Biochemist: What are we starting from? I have a nanobody and its target, a putative bacterial sensory transduction regulator from Chthonomonas.

Target: MAVTLGQLTDIFKEANAAVFTDNEKMLLYPFVHQNQQMLVYITLAEDGEYVRFIIPCYLNLNAARNREALLMKLMEQNRTLKLLKFGVDPEDGEITVSIELPVEDSPLTAGQVHRCMYTLTHVAMNERERLLSLIQTGIYPDSRNEEFQTIVSNLLSGDEETEEGHEAETEETDLLEEADGDTTSEE

Starting nanobody: QVQLQESGGGLVQPGSSLRLSCAASGFTFSNFFMHWVRQAPGKGPEWVSIIMWNGRFTNYATSVKGRFSISRDNPSKTLYLQMNSLRPEDSAVYYCARVENEVYSPGGKYSYFDYRGQGTQVTVSS

In silico complex, binder last:
Amino acid sequence: MAVTLGQLTDIFKEANAAVFTDNEKMLLYPFVHQNQQMLVYITLAEDGEYVRFIIPCYLNLNAARNREALLMKLMEQNRTLKLLKFGVDPEDGEITVSIELPVEDSPLTAGQVHRCMYTLTHVAMNERERLLSLIQTGIYPDSRNEEFQTIVSNLLSGDEETEEGHEAETEETDLLEEADGDTTSEE
Amino acid sequence: QVQLQESGGGLVQPGSSLRLSCAASGFTFSNFFMHWVRQAPGKGPEWVSIIMWNGRFTNYATSVKGRFSISRDNPSKTLYLQMNSLRPEDSAVYYCARVENEVYSPGGKYSYFDYRGQGTQVTVSS
Repeated sequence: MAVTLGQLTDIFKEANAAVFTDNEKMLLYPFVHQNQQMLVYITLAEDGEYVRFIIPCYLNLNAARNREALLMKLMEQNRTLKLLKFGVDPEDGEITVSIELPVEDSPLTAGQVHRCMYTLTHVAMNERERLLSLIQTGIYPDSRNEEFQTIVSNLLSGDEETEEGHEAETEETDLLEEADGDTTSEE
Repeated sequence: QVQLQESGGGLVQPGSSLRLSCAASGFTFSNFFMHWVRQAPGKGPEWVSIIMWNGRFTNYATSVKGRFSISRDNPSKTLYLQMNSLRPEDSAVYYCARVENEVYSPGGKYSYFDYRGQGTQVTVSS
């Protein structure tokens, strides 16, 4: 069963999530974390049989002092994180984070949409600061790596550890995110 | 505190062009996507356009695609809307706006246009 823009809009409306639409093929969800803003855009392909959730301009490879180190880290994250992937455009160095789902003969459920949006936005937020440190200095903050990986894994599995931002100073939450040269995410 | 001030509206004939400006202050302008929204008399607000904080992503409502162009100048903290081939149905008060959704969580509470200016009137009539 193909999904329509109206069905997606209704799912977000029932979730009290404000989205914008071009009323043709795309939904937009801009969001902010710690004075940083990013955008998810959602597109339909193949007459609604395929749905893409994308954060564009998340980071840029051309800003990295060590391109190989950044590419290897992105590949490592693609291996360990569920559901989503980092992508790199070789022509302009754009790094994206995305989830792509075939719908085909099955209905797309509200739960699937929420899982995609939750995973995408939380991983993007939590990874950005560390990846930006890697871009700017060549160092991915590894001293907290095991605790950090546990926090990221919990976010992907839906563990409520994602609410850690409200705790102690070393915070069991985590602050995995990084800003990049082109995709500032703050204010 | 966030402040947005629109200008550049006016009374024009169909087919004319106008350029709206929005001066921003009280926040790090270059960190935010910015929007144009319009509201015609007796109608609810209509989203018009969005631009990414670095200007590299833009999008438009279908009703204005190909006629309107959004842009920004981060050093001067100014947002623009170039409106070409204006039609009577484009008549409205135009607002620049900033949205402050949180990281996604189903069932959360979100404000659609948390910050906007006083608006500038555009009237297209013969």

Structural biologist: Every structure and effect here is a computational prediction, judged at the interface and not measured. Numbering runs sequentially along each chain, without an antibody scheme. The binder's CDR1 lies along target residues 35 to 39, while CDR2 and nearby framework cover target F20, L28 and L39. In CDR3, N101 hydrogen-bonds to the target backbone, and Y104 rests against helical target residues including H114 and Y118.

Biochemist: What happens with M52H+W53Y+N101E in the binder?

Structural biologist: M52 touches target C57, W53 bonds to the backbone of target Q37, and N101 to that of target A18, P30 and V32. Predicted affinity decreases, and no reliable pose emerges. Glutamate cannot donate hydrogen bonds as asparagine's amide does, which may matter, but the substitutions cannot be separated.

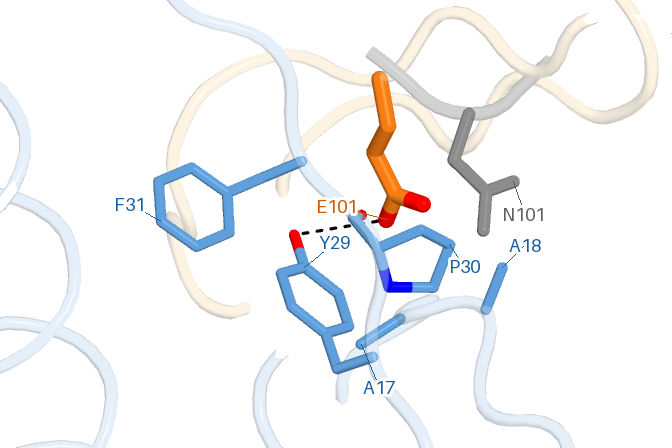
N101E near target A18, Y29 and P30, with the old side chain gray, the new one orange and target residues blue. Only one of the repeated predictions is pictured each time, with dashes for its possible hydrogen bonds; the text follows the consensus of the predictions, so the two can differ.

Biochemist: And V99I?

Structural biologist: V99 in CDR3 contacts target F20, and its backbone bonds to target Q37. Predicted affinity rises sharply, making this the baseline. Isoleucine keeps both contacts, and binder E100 gains a hydrogen bond to Q37, though Y104 loses one to target T121. The extra carbon probably fills the space beside F20 better.

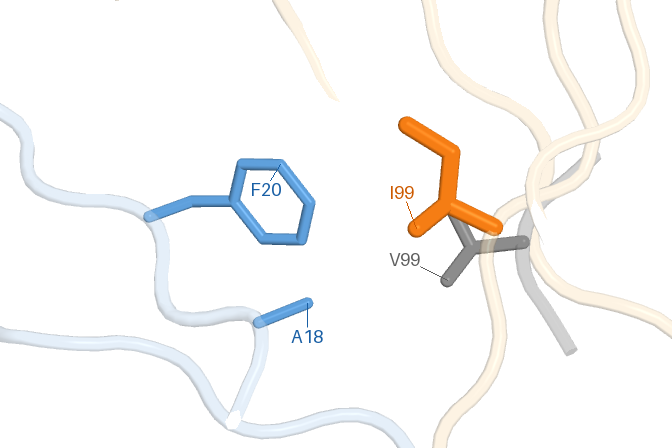
V99I beside target A18 and F20.

Biochemist: What about V103P, further along CDR3?

Structural biologist: V103 leans on target H122 and M125. The substitution is expected to hurt. Proline keeps these and adds target F31, but binder E100 loses target Q37 and N101 packs less against target A18. Its rigid backbone may fit this version of the loop poorly.

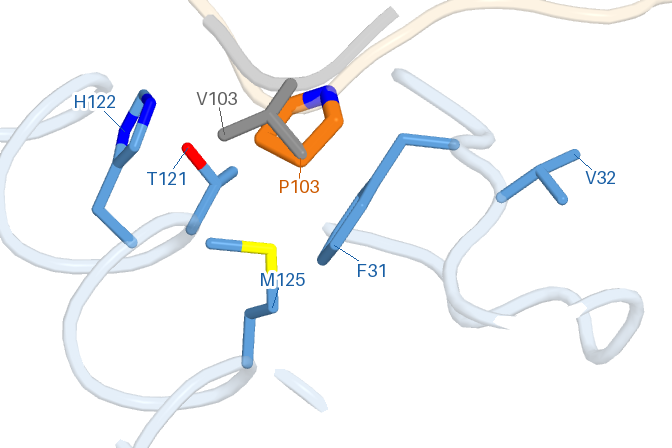
V103P near target F31, H122 and M125.

Biochemist: How does S105F fare?

Structural biologist: S105, also in CDR3, has no consistent partner. Predicted affinity falls. Phenylalanine reaches target Y118 with no contact lost, so the contacts do not explain the decline.

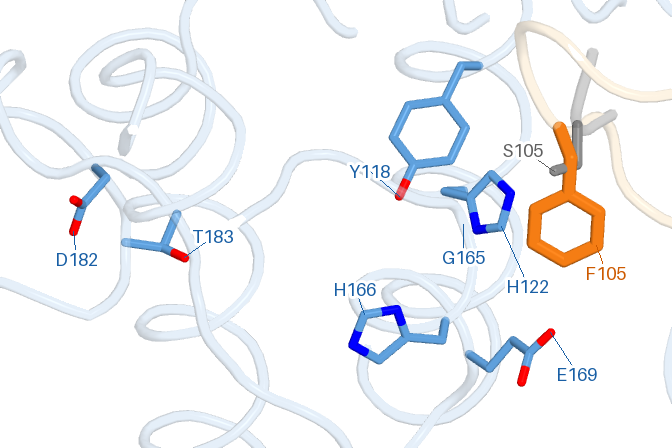
S105F near target Y118 and H122.

Biochemist: What does I50E+I99V do?

Structural biologist: I50 in CDR2 touches target L28, and I99 touches target F20 and Q37. This variant is expected to be a much weaker binder, and its placement is uncertain. It undoes the favorable isoleucine and puts a charge beside a hydrophobic patch, both likely costs.

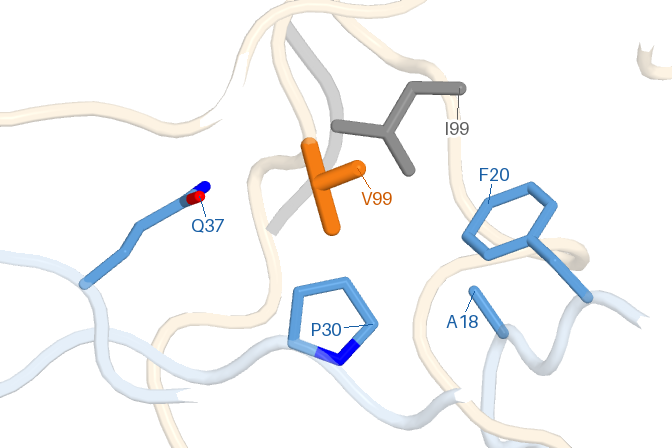
I99V near target F20 and Q37, with the variant laid onto the baseline pose.

Biochemist: And E100K+N101M?

Structural biologist: E100 contacts target V32 and Q37, while N101 bonds to the target backbone and nestles against target Y29 and F31. Predicted affinity falls steeply, with no dependable pose. Either reversing the charge or removing the amide could unseat CDR3.

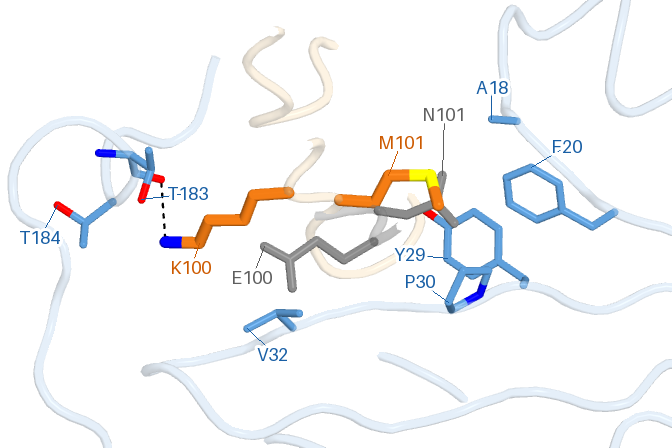
E100K+N101M near target A18, Y29, P30 and V32.

Biochemist: What about F33Q in CDR1?

Structural biologist: F33 lies against target Q37, M38 and L39. The change is predicted to impair binding. Glutamine keeps Q37 and bonds to the M38 backbone, but gives up packing against M38 and L39. Binder E100 also loses Q37, so the cost may lie partly in disturbing CDR3.

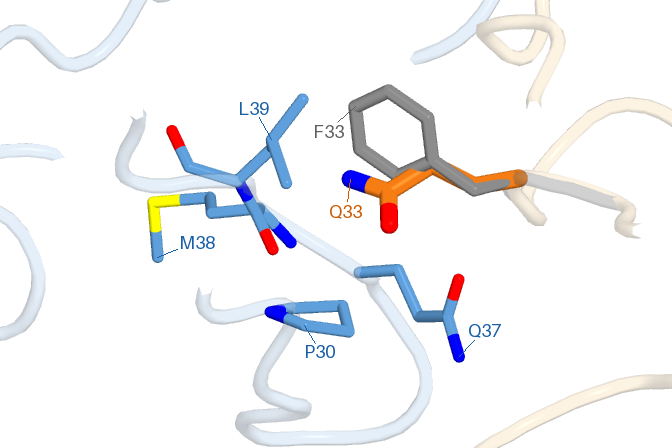
F33Q near target Q37, M38 and L39, with the old binder laid onto the new pose.

Biochemist: And I50V?

Structural biologist: I50 rests against target L28. Predicted affinity decreases greatly. Valine only grazes L28, and the binder framework loses W47's contact with target T21 and a hydrogen bond from T62 to target D22. Isoleucine's reach seems to support that whole edge of the interface.

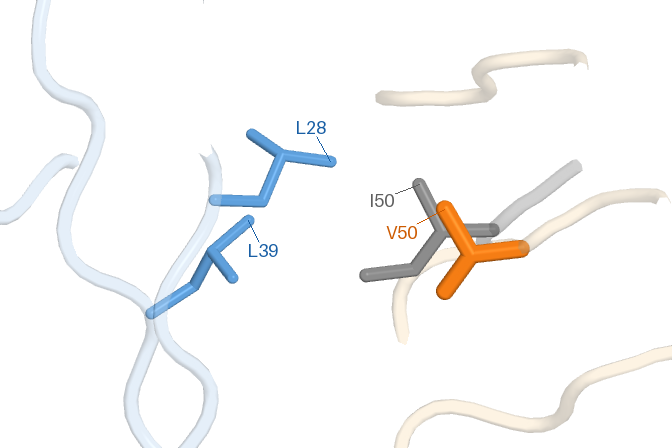
I50V beside target L28 and L39.

Biochemist: How about H35V+I99V+N101S?

Structural biologist: Binder H35 and I99 both touch target F20, and N101 holds the target backbone. The combination is expected to hurt badly, and no pose is trustworthy. All three side chains shrink, plausibly leaving gaps around F20 and putting hydrogen bonds out of reach.

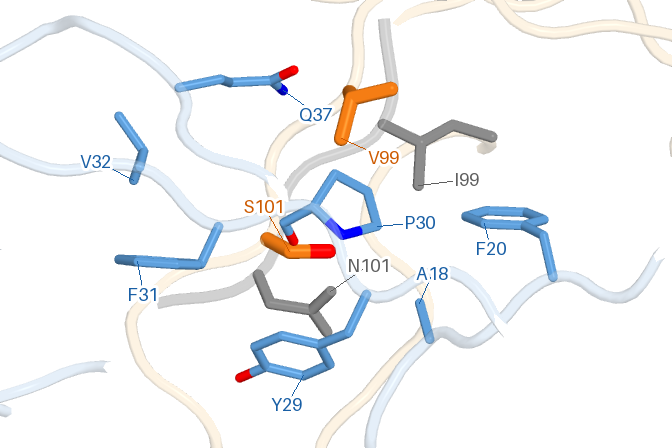
I99V and N101S near target A18, F20 and P30, with the variant laid onto the baseline pose.

Biochemist: What comes of N31G+F33V?

Structural biologist: Binder N31 meets target Q36 and Q37, and F33 spans target Q37 to L39. Predicted affinity falls a long way, leaving the pose unresolved. Flexible glycine and a smaller neighbor might loosen CDR1's pairing with this target strand.

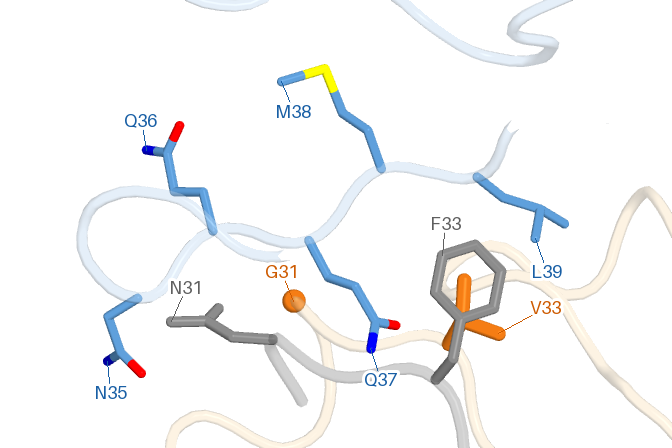
N31G+F33V along target N35 to L39.

Biochemist: And I50L+R56K+Y110R?

Structural biologist: I50 touches target L28, R56 in CDR2 forms a salt bridge with target D92, and Y110 in CDR3 touches target A15. This is expected to be a far weaker binder. The nanobody shifts: leucine retains L28 and arginine meets target N16 and A18, but lysine finds no lasting partner and E100 loses target Q37. The missing salt bridge may contribute, though no substitution is isolated.

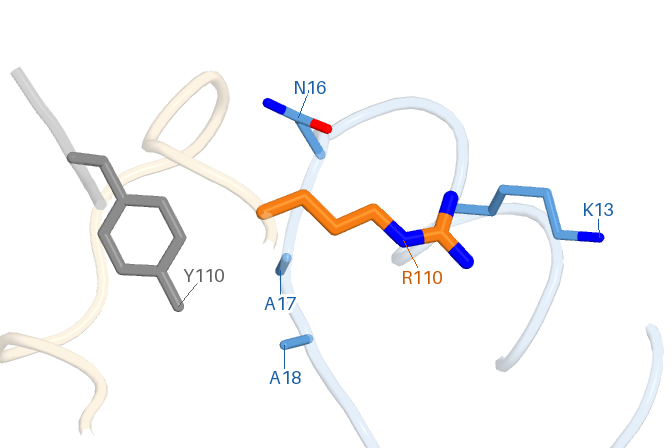
Y110R near target N16 and A18, with the old binder laid onto the new pose.

Biochemist: What about E100D+Y110T?

Structural biologist: E100 contacts target V32 and Q37, and Y110 rests on target A15. Predicted affinity increases, and both substitutions join V99I in the baseline. Aspartate keeps V32 and the hydrogen bond to Q37. Threonine touches target A17 while its backbone bonds to target A15 and N16. A smaller side chain may let the backbones approach, although either substitution could be responsible.

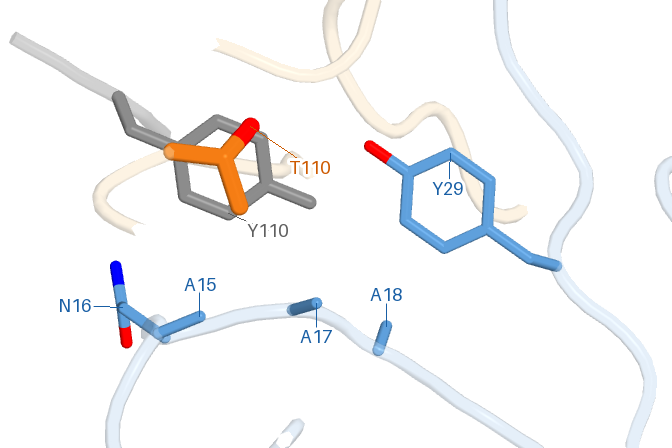
Y110T beside target A15, N16 and A17.

Biochemist: How does F32L+T110W compare?

Structural biologist: Binder F32 sits against target V32, N35 and Q37, and T110 follows target A15 to A17. The pair is predicted to impair binding severely. Leucine keeps only Q37, and binder N31 loses its hold on target Q36 and Q37. Tryptophan still bonds to A15, but no longer backbone to backbone. Both loops probably sit less snugly.

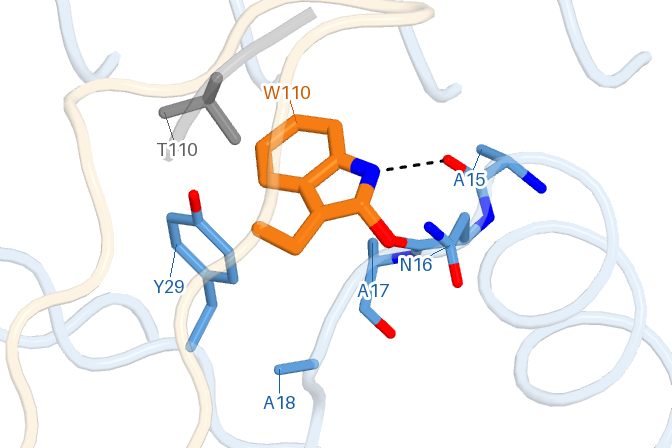
T110W near target A15, N16 and A17, with the old binder laid onto the new pose.

Biochemist: And N101E+S111R?

Structural biologist: N101 bonds to the backbone of target A18, P30 and V32, whereas S111 in CDR3 merely brushes target N16. Predicted affinity decreases sharply, with no convincing placement. A carboxylate facing backbone carbonyls is a plausible cause, though the arginine may contribute.

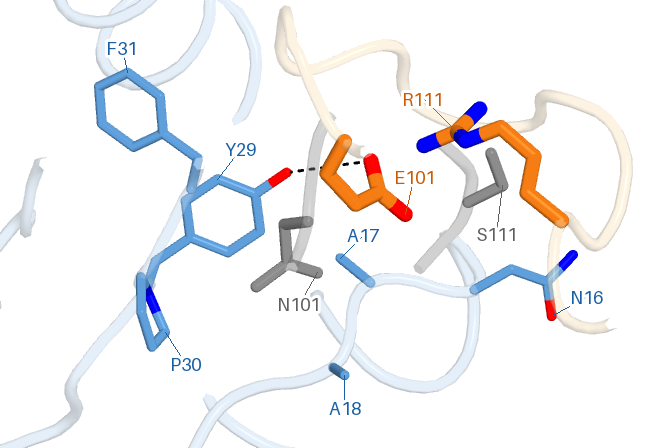
N101E+S111R near target N16, A18 and P30.

Biochemist: What happens with F33D+V103P+F113K?

Structural biologist: F33 covers target Q37 to L39, V103 touches target F31, T121, H122 and M125, and F113 in CDR3 has no regular partner. This variant is expected to be a stronger binder and becomes the baseline. Aspartate keeps Q37, binder M52 picks up target L39, and Y104 adds target A15. Proline retains all but T121, and lysine stays unengaged. Since V103P alone was unfavorable earlier, its surroundings seem to matter, but the contacts do not reveal the source of the gain.

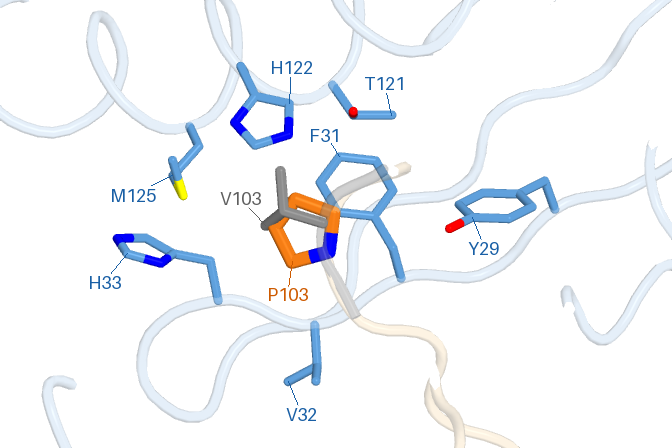
V103P near target F31, T121, H122 and M125.

Biochemist: And N101F+P103L?

Structural biologist: N101's side chain bonds to the backbone of target A18 and P30, and P103 touches target F31, H122 and M125. Predicted affinity falls. Phenylalanine adds packing against target V19 and F20, and leucine reaches target T121. However, the amide's bonds disappear, and binder Y104 and T110 lose contacts with target A15. Extra packing apparently fails to compensate.

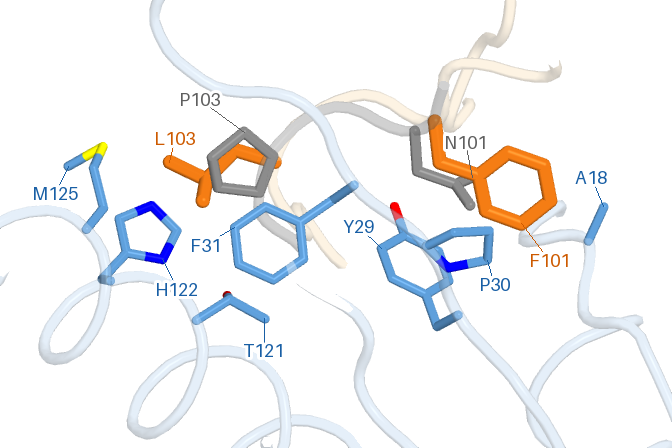
N101F+P103L near target A18, P30, F31 and H122.

Biochemist: What does F32E do?

Structural biologist: The binder's F32 ring lies against target V32, N35 and Q37. Replacing it is expected to hurt greatly. Glutamate makes no stable contact, the nanobody moves, and binder N31 loses target N35 and Q36. New contacts appear, including a salt bridge from binder K43 to target E24, but the ring seems important for seating CDR1.

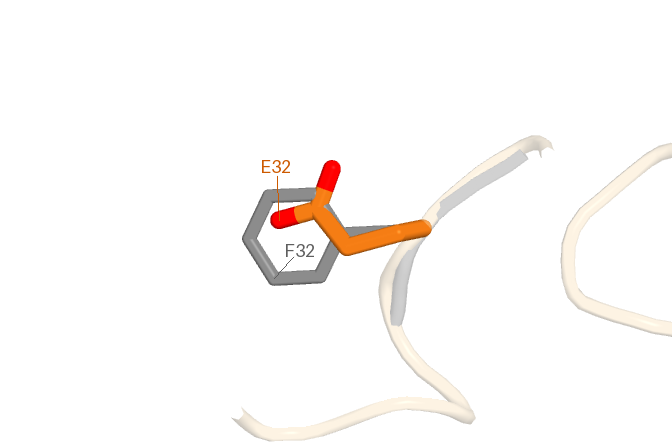
F32E, with the old binder laid onto the new pose and no target residue close enough to draw.

Biochemist: And F32L+T110W on the current baseline?

Structural biologist: F32 has those same partners, and T110 contacts target A15 to A17 and Y29. Predicted affinity again falls steeply. In an altered pose, leucine touches only target V32 and tryptophan only target N16. Binder N31 loses target Q36, and R56 loses its salt bridge to target D92. A smaller residue at 32 and a bulkier one at 110 may together tilt the binder.

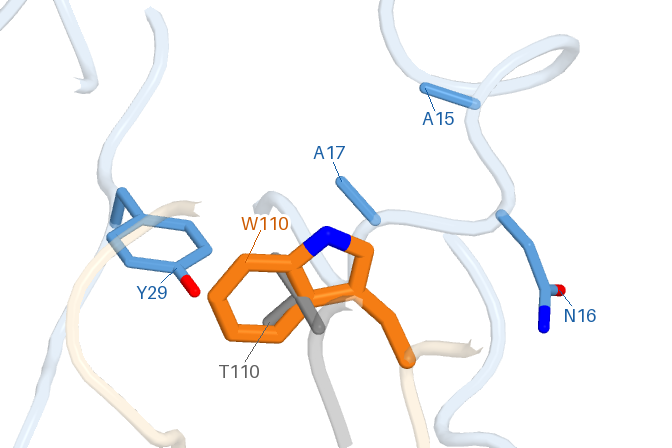
T110W near target A15, N16, A17 and Y29, with the old binder laid onto the new pose.

Biochemist: Which design comes out best overall?

Structural biologist: The one carrying F33D+V99I+E100D+V103P+Y110T+F113K, which is expected to be a much stronger binder than the start and has a confidently predicted interface.

Final nanobody: QVQLQESGGGLVQPGSSLRLSCAASGFTFSNFDMHWVRQAPGKGPEWVSIIMWNGRFTNYATSVKGRFSISRDNPSKTLYLQMNSLRPEDSAVYYCARIDNEPYSPGGKTSYKDYRGQGTQVTVSS

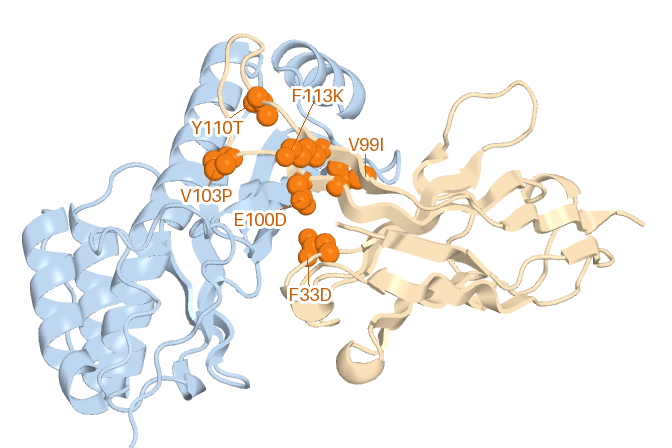
The final complex, with the target pale blue, the binder pale orange and side chains that differ from the start as orange spheres.

Biochemist: So what does this target want from a binder?

Structural biologist: The predictions favor well-fitted hydrophobic side chains alongside backbone hydrogen bonds. Single substitutions give the clearest evidence: isoleucine at binder position 99 against target F20, isoleucine at 50 against target L28, and phenylalanine at 32 against target V32, N35 and Q37.

Combined substitutions suggest keeping asparagine at binder 101 to bond with the target backbone, an acidic residue at 100 for target Q37, compact threonine at 110 beside target A15 to A17, and arginine at 56 for target D92. Binder D33, P103 and K113 are supported only as a group. Binder W47 and Y104 contribute broad aromatic contacts, but are never varied.

The predictions argue against shortening binder 50 or 99 and against glutamate at 32. Every variant that replaces N101 or puts tryptophan at 110 also fares worse, always with other changes present. Finally, an added contact, like that of phenylalanine at 105, is no guarantee of higher predicted affinity.